Researcher: A histidine sits among charged residues on a helix of our target, an antirestriction protein from Pseudomonas aeruginosa, facing an 88-residue minibinder.

The target is: MQSYTVIPNEEAIDRMVRFMGMQFINFDGNIYSTFRLLSGNAYDGGLWEFREYPNGAVVMVYPSQEMVTCTCHGLMKDVEMTLEALSLVANAFVLRGIQNAAVLHGDDADAERLHDLYHGVRDAVSGLMNFVITDQGISEPTELDLLKPRSPHPESQKFYDMLD

The starting binder is: GKTPEELKESIEKLKKVVREADEIMKKNNIKQPEGAEIFYLRMIENAKDSKRLKNIAYKMIMYYRDMVKDKEILKEILKKVFKFLNEQ

The predicted pose of the binder on its target:
């Protein structure tokens, strides 16, 4: 069973802004080009889906099962991934990049929000509930949180390998 | 809660954990994003109470679990973080 809910598009921007603040502008401005760099010619536009995981993490996903060959620098070889999984890699790359920029510019509140979301997305893709990610920070999961069904994404190991 | 003096001691203890973890990662050629150490040191320095310090320690756990692949190196780092948490 996949462990996420789809956020309706009319609610998605508010949800993402709640987590990222003004940095959503930078996220939105980078997610498409980052995904194009990772996916090459396989991505030529289309519909994206917003997802919320049981740990509260939110992502913007390209929900295509088309397989592509991409370079995994951490393994120093090519790997095969669905466009969906590769779009999760794109979320993580963009979040890491804008978080690093926020740190270097002294935008401490933004840097902290982006840190929480970045690591929350990594946990979510692995089906983990180590902490709950909220717009107020992180907290320990409650008993109800721990009961939420969750499973790792089938390509979670490749996702992690791409982020090395 | 903690007195101002006790809070300052806790701040310095957690900052020491960040610095020791950074040294372990450097010694083992584990590459970190630019500014990662200063990011944690700054959050810790500005903490206003023990609850905030515990929350920062949780964020450090998330970070180190994602950055350190070698289980023995990770255990060494997390032992320091959990020691801090147990003393709070």
């Amino acid at each position: 069973m996949q462990s996420y809910t789809v956020i309706p598009n009319e609610e998605a921007i508010d949800r993402m802004v709640r987590f990222m603040g003004m940095q959503f502008i930078n996220f939105d401005g980078n997610i498409y080009s980052t995904f194009r760099l990772l996916s090459g010619n396989a991505y030529d536009g289309g519909l994206w889906e917003f997802r919320e995981y049981p740990n509260g993490a939110v992502v913007m996903v390209y929900p295509s099962q088309e397989m592509v060959t991409c370079t995994c620098h951490g393994l120093m070889k090519d790997v095969e991934m669905t466009l969906e999984a590769l779009s999760l890699v794109a979320n993580a790359f963009v979040l890491r990049g804008i978080q690093n920029a926020a740190v270097l510019h002294g935008d401490d509140a933004d840097a902290e929000r982006l840190h929480d979301l970045y690591h929350g997305v990594r946990d979510a893709v692995s089906g983990l509930m180590n902490f709950v990610i909220t717009d107020q920070g992180i907290s320990e999961p409650t008993e109800l949180d721990l009961l939420k069904p969750r499973s790792p994404h089938p390509e979670s190991q490749k996702f992690y390998d791409m982020l090395d | 809660g903690k007195t101002p003096e006790e809070l300052k001691e806790s701040i310095e203890k957690l900052k020491k954990v960040v610095r020791e973890a950074d040294e372990i990662m450097k010694k083992n050629n584990i590459k970190q994003p630019e500014g990662a150490e200063i990011f944690y040191l700054r959050m810790i320095e500005n903490a206003k109470d023990s609850k905030r310090l515990k929350n920062i320690a949780y964020k450090m756990i998330m970070y180190y679990r994602d950055m350190v692949k070698d289980k023995e190196i990770l255990k060494e780092i997390l032992k320091k973080v959990f020691k801090f948490l147990n003393e709070q």

Modeller: That is the target's His119, which meets the binder's third helix. Residues we number above 88 are the target's, and the rest are the binder's. All structures and effects of swaps here are computed, not measured.

Researcher: In that third helix, Met62 rests against His119, Phe131 and Ile138, while Met67 has no steady partner. Should I expect M62R/M67E to boost binding?

Modeller: Yes, a boost is predicted, and this becomes the best design so far. Arg62 still lies against His119 and Phe131, hydrogen-bonds to the Asp116 backbone and forms a salt bridge with Asp123. Glu67 pairs with Arg96, and Arg65 now reaches Asp123. Matching charges probably helps, though neither swap can take sole credit.

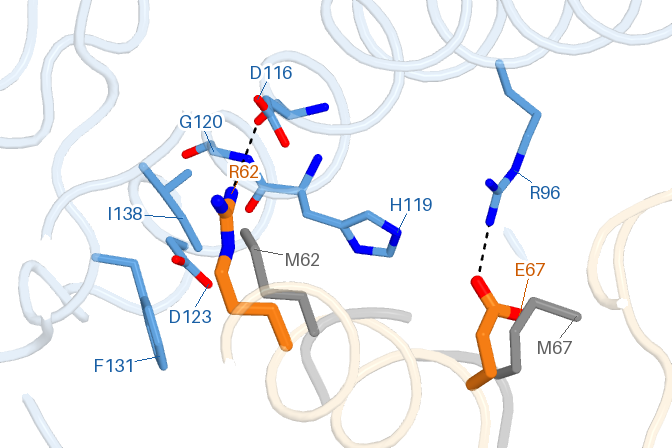
M62R/M67E near the target's Arg96, His119 and Asp123, with old side chains gray, new ones orange and target residues blue. Each close-up shows one of several predicted models, with close polar atoms joined by dashes; the text goes by what most predictions agree on, which may be fewer bonds.

Researcher: R62K/K75R changes that arginine and a fourth-helix lysine with no stable target contact. Does it improve recognition?

Modeller: No, predicted recognition worsens. Lys62 keeps the Asp123 bridge but loses His119 and the backbone hydrogen bond, and the binder shifts. Arg75 finds no partner. Charge alone seems insufficient at 62, where arginine offers a flat group with more hydrogen-bond donors.

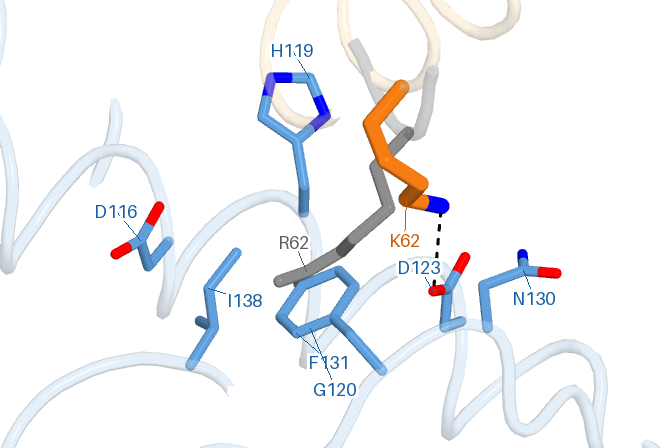
R62K beside the target's His119, Asp123, Asn130 and Phe131.

Researcher: Phe39, in the second helix, nestles among Val103, Ala111, Glu112 and His115. Tyr63 touches His115, and Glu67 pairs with Arg96. Is F39Y/Y63F/E67M better, worse or the same as the best design so far?

Modeller: Far worse in the prediction, with no reliable placement on the target. An added hydroxyl may crowd position 39, and methionine cannot pair with Arg96, but the causes are inseparable.

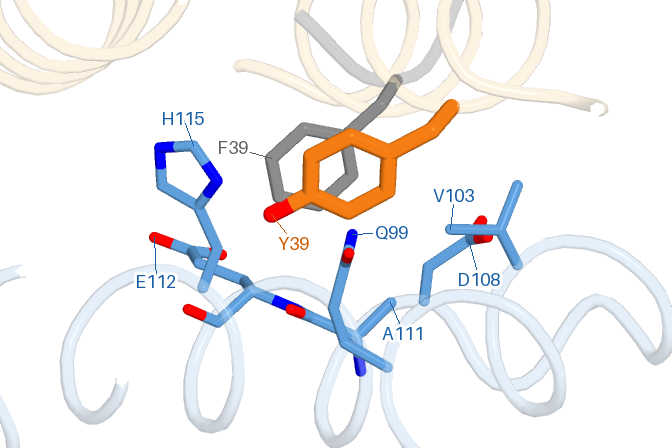
F39Y among the target's Val103, Ala111, Glu112 and His115.

Researcher: Lys59, in the third helix, bridges Glu112 and Asp116 and leans on Ile138. Lys75 remains unpartnered. Should I expect a boost from K59S/K75A?

Modeller: No, expect a steep decline. The binding position becomes uncertain. Short, neutral serine probably cannot replace a lysine spanning those acids.

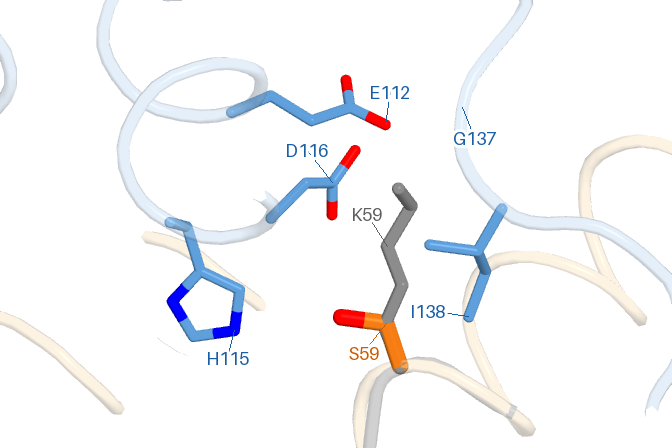
K59S, laid onto the earlier design's pose, near the target's Glu112, Asp116 and Ile138.

Researcher: Also in the third helix, Tyr58 covers Phe131, Glu140 and Pro141, and Arg65 pairs with Asp123. Leu74, in the fourth, has no lasting contact. Does Y58R/R65Y/L74S improve recognition?

Modeller: No, modelled recognition worsens sharply. None of the new residues holds the target, the binder moves, and Asn55 and Lys59 let go of Ile138. Losing ring packing and a charge pair plausibly hurts, and Ser74 might weaken the binder's fold.

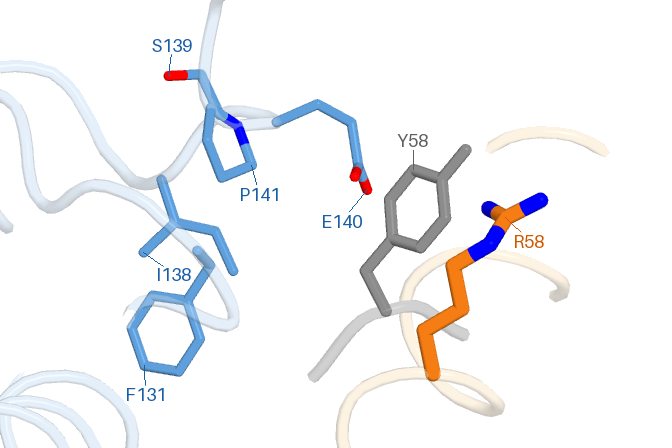
Y58R beside the target's Phe131, Glu140 and Pro141.

Researcher: Loop residue Pro33 rests on Arg96, while Arg65 and Glu67 bridge to Asp123 and Arg96. Is P33S/R65L/E67Y better, worse or the same?

Modeller: Much worse, as computed. Leu65 does settle against Leu128, Phe131 and Leu146, and Tyr67 against His119 and Arg122. But Ser33 disengages, both bridges go, and Arg62 loses Asp123 too. The added packing apparently cannot repay the lost charge pairs.

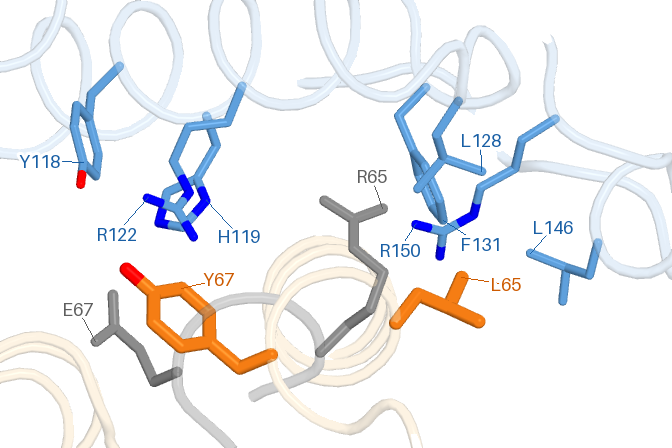
R65L/E67Y near the target's His119, Arg122, Leu128, Phe131 and Leu146.

Researcher: Asn55, in the third helix, hydrogen-bonds to the Ile138 backbone. Arg65 pairs with Asp123, and loop residue Lys69 with Asp164. Should I expect N55K/R65L/K69D to boost binding?

Modeller: No, expect a large drop, with no dependable bound arrangement. Asp69 would face another acid and Leu65 cannot pair with Asp123, so charge mismatch is a reasonable suspect.

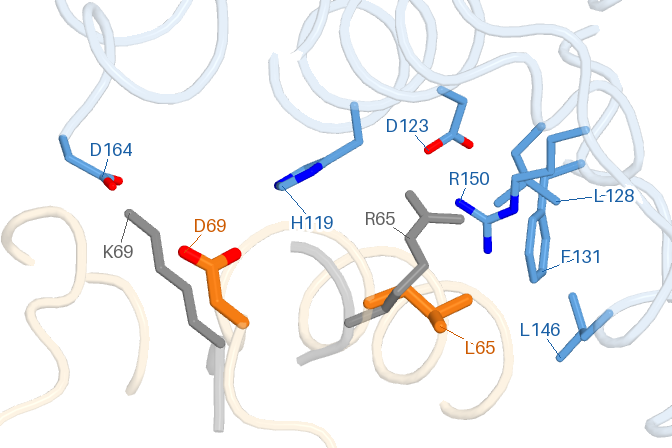
R65L/K69D near the target's Asp123, Leu128 and Asp164.

Researcher: In the third helix, Arg52 bridges to Glu112, Lys54 has no regular partner, and Arg62 holds Asp116, His119, Phe131 and Asp123. Does R52E/K54V/R62K improve recognition?

Modeller: No, predicted recognition is far poorer, and the complex is ill defined. Glu52 would probably repel Glu112, adding to any cost of Lys62.

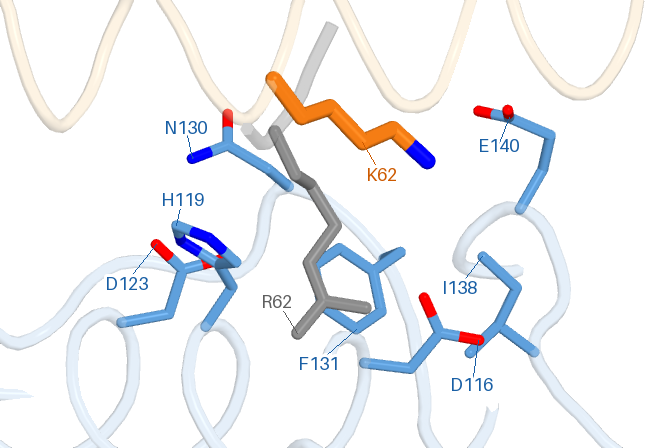
R62K near the target's Asp116, His119, Asp123 and Phe131.

Researcher: Lys2 near the amino terminus, Ile38 in the second helix and Lys75 all lack steady target contacts. Is K2L/I38M/K75E better, worse or the same?

Modeller: Better in the prediction, so it becomes the best design so far. Met38 only grazes Val103, and the others stay unengaged. The contacts don't explain the gain.

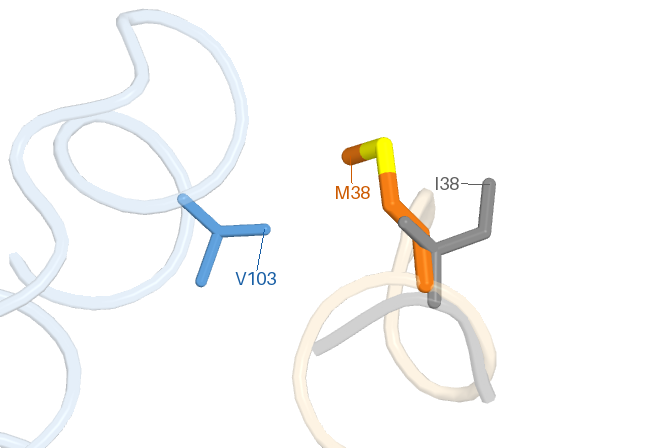
I38M beside the target's Val103.

Researcher: Phe39 still sits among Val103, Ala111, Glu112 and His115. Arg62 now also touches Ile138 and bonds to the His119 backbone. Should I expect a boost from F39H/R62Y?

Modeller: No, expect a decline. His39 hydrogen-bonds to Asp108 but leaves Glu112 and His115, and Tyr40 loses His115 as the binder shifts. Tyr62 lies on His119 and Phe131 without arginine's polar links, suggesting that packing there does only part of the job.

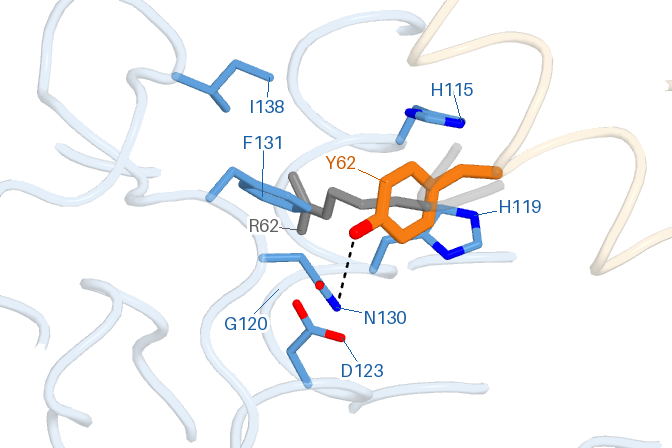
R62Y beside the target's His119, Asp123 and Phe131.

Researcher: At those same positions, starting again from phenylalanine and arginine, does F39A/R62Q improve recognition?

Modeller: No, computed recognition falls steeply, and no trustworthy pose emerges. Alanine would vacate the ring's space, and glutamine has no charge for Asp123. Both may contribute.

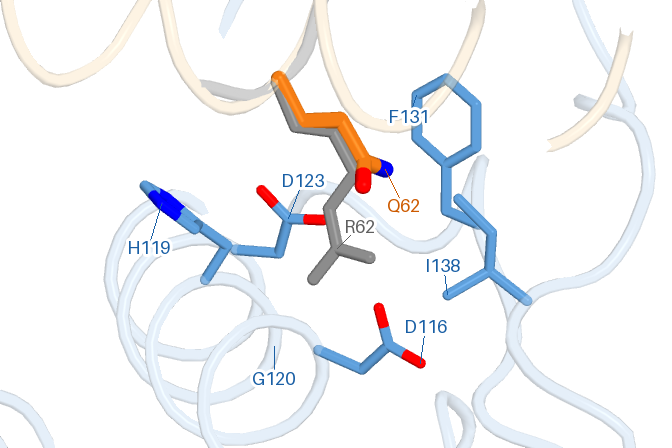
R62Q, laid onto the earlier design's pose, near the target's His119, Asp123 and Phe131.

Researcher: Ile44, in the second helix, has no steady contact. In the third, Ile61 touches Leu146, and Tyr63 lies against His115 and His119. Is I44V/I61F/Y63H better, worse or the same?

Modeller: Better, as modelled, and it takes over as the best design so far. Phe61 spreads across Phe131, Leu146 and Leu147. His63 merely brushes Arg96, His115 and His119, Val44 stays unengaged, and Arg62 gives up its Asp116 backbone bond. Fuller coverage of the hydrophobic patch is the likeliest reason, though Phe61 is not tested alone.

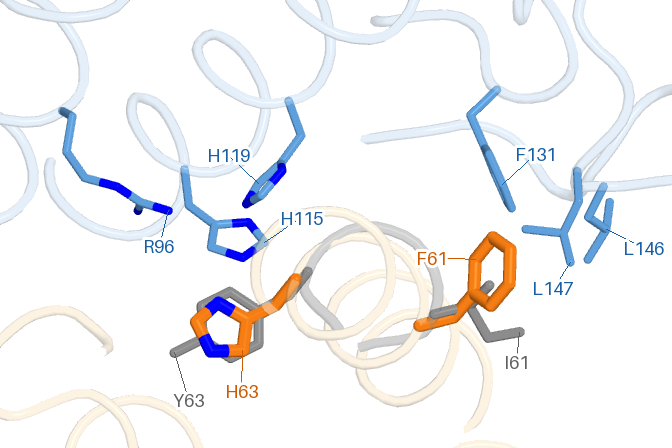
I61F/Y63H near the target's His115, His119, Phe131, Leu146 and Leu147.

Researcher: Loop residue Glu34 leans on Leu104, Arg52 pairs with Glu112, and Arg65 pairs with Asp123 while touching Leu147. Should I expect E34V/R52Y/R65M to boost binding?

Modeller: No, expect a severe decline, with the binder's placement unresolved. Removing the arginines probably leaves those target acids less well compensated.

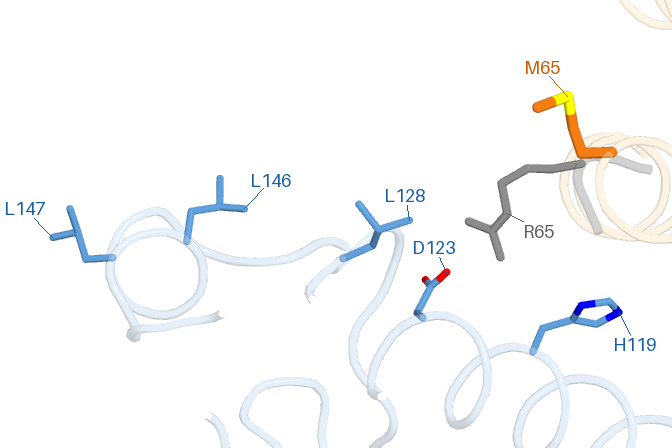
R65M near the target's Asp123, Leu128, Leu146 and Leu147.

Researcher: Asn55 bonds to the Ile138 backbone, Tyr58 covers Phe131 and Pro141, and Arg62 joins His119, Asp123, Phe131 and Ile138. Does N55L/Y58M/R62Q improve recognition?

Modeller: No, predicted recognition worsens. Leu55 touches Ile138 without the hydrogen bond, Met58 keeps only Phe131, and Gln62 lies against His115, His119 and Phe131 with no salt bridge. Phe61 also slips off Leu146 and Leu147. The lost polar links may help position this helix.

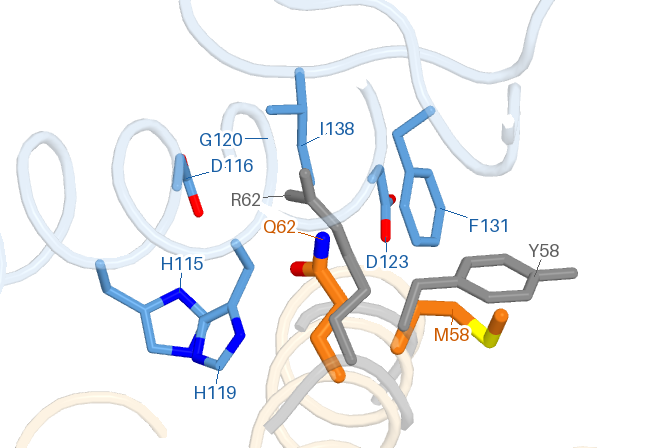
Y58M/R62Q near the target's His115, His119, Asp123 and Phe131.

Researcher: Phe39 occupies its spot by Val103 and Ala111, Arg52 bridges Glu112, and Lys59 bridges Glu112 and Asp116. Is F39K/R52Y/K59S better, worse or the same?

Modeller: Far worse by prediction, with no convincing docked position. Glu112 would lose its positive partners in the third helix, and Lys39 would put a charge where a nonpolar ring sat. Either could be costly.

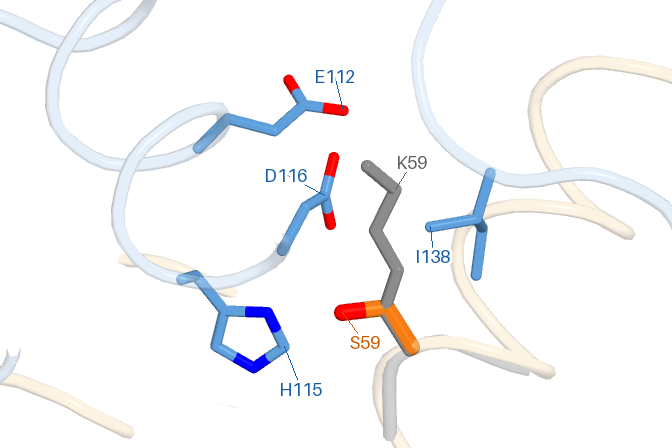
K59S, laid onto the earlier design's pose, beside the target's Glu112, His115 and Asp116.

Researcher: Glu34 touches Leu104, and Lys59 spans its acids. Asp66, in the third helix, hydrogen-bonds to His119 and pairs with Arg122, but lies near the like-charged Asp123. Should I expect a boost from E34Y/K59Q/D66Y?

Modeller: No, expect a large decline, and the pose is too uncertain to read. Any relief from repulsion at 66 is probably outweighed by removing charges that pair with Arg122, Glu112 and Asp116.

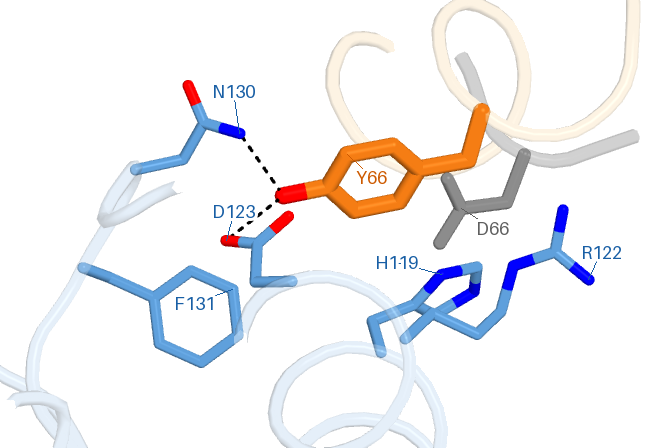
D66Y beside the target's His119, Arg122 and Asp123.

Researcher: Which design comes out best overall?

Modeller: The one carrying M62R/M67E, K2L/I38M/K75E and I44V/I61F/Y63H. It is predicted to bind far better than the start, with a confidently modelled interface.

Its sequence is: GLTPEELKESIEKLKKVVREADEIMKKNNIKQPEGAEMFYLRMVENAKDSKRLKNIAYKMFRHYRDEVKDKEILEEILKKVFKFLNEQ

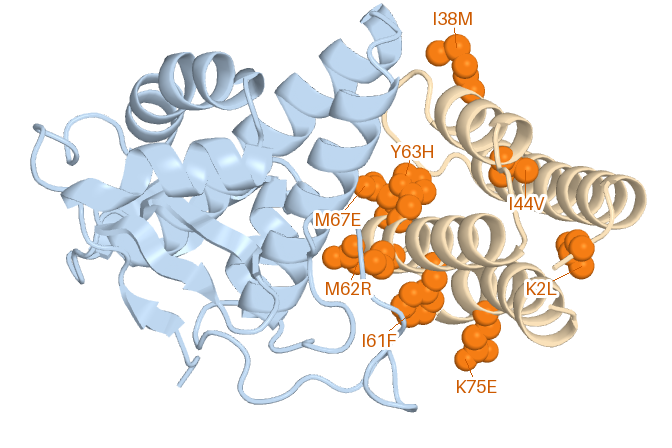
The whole final complex, with the target pale blue, the binder pale orange and side chains that differ from the start as orange spheres.

Researcher: What does this target want from a binder?

Modeller: The predictions favor charge matching flanked by hydrophobic packing, although every mutant combines swaps, so individual roles remain inferences. The target's acids suit long, positive side chains: Arg42 for Asp108, Arg52 for Glu112, Lys59 for Glu112 and Asp116, and Arg62 and Arg65 for Asp123. Arginine fits 62 especially well because it also packs and hydrogen-bonds at His119. The target's Arg122 and Arg96 suit acids at 66 and 67.

On one flank, the favored design puts Phe39 against Val103, Ala111 and His115. On the other, aromatic Tyr58 and Phe61 cover Phe131, Pro141, Leu146 and Leu147, with Asn55 bonding to the Ile138 backbone. The predictions argue against reversing or neutralizing the paired charges, trading them for extra packing, or replacing Phe39 with something smaller or more polar.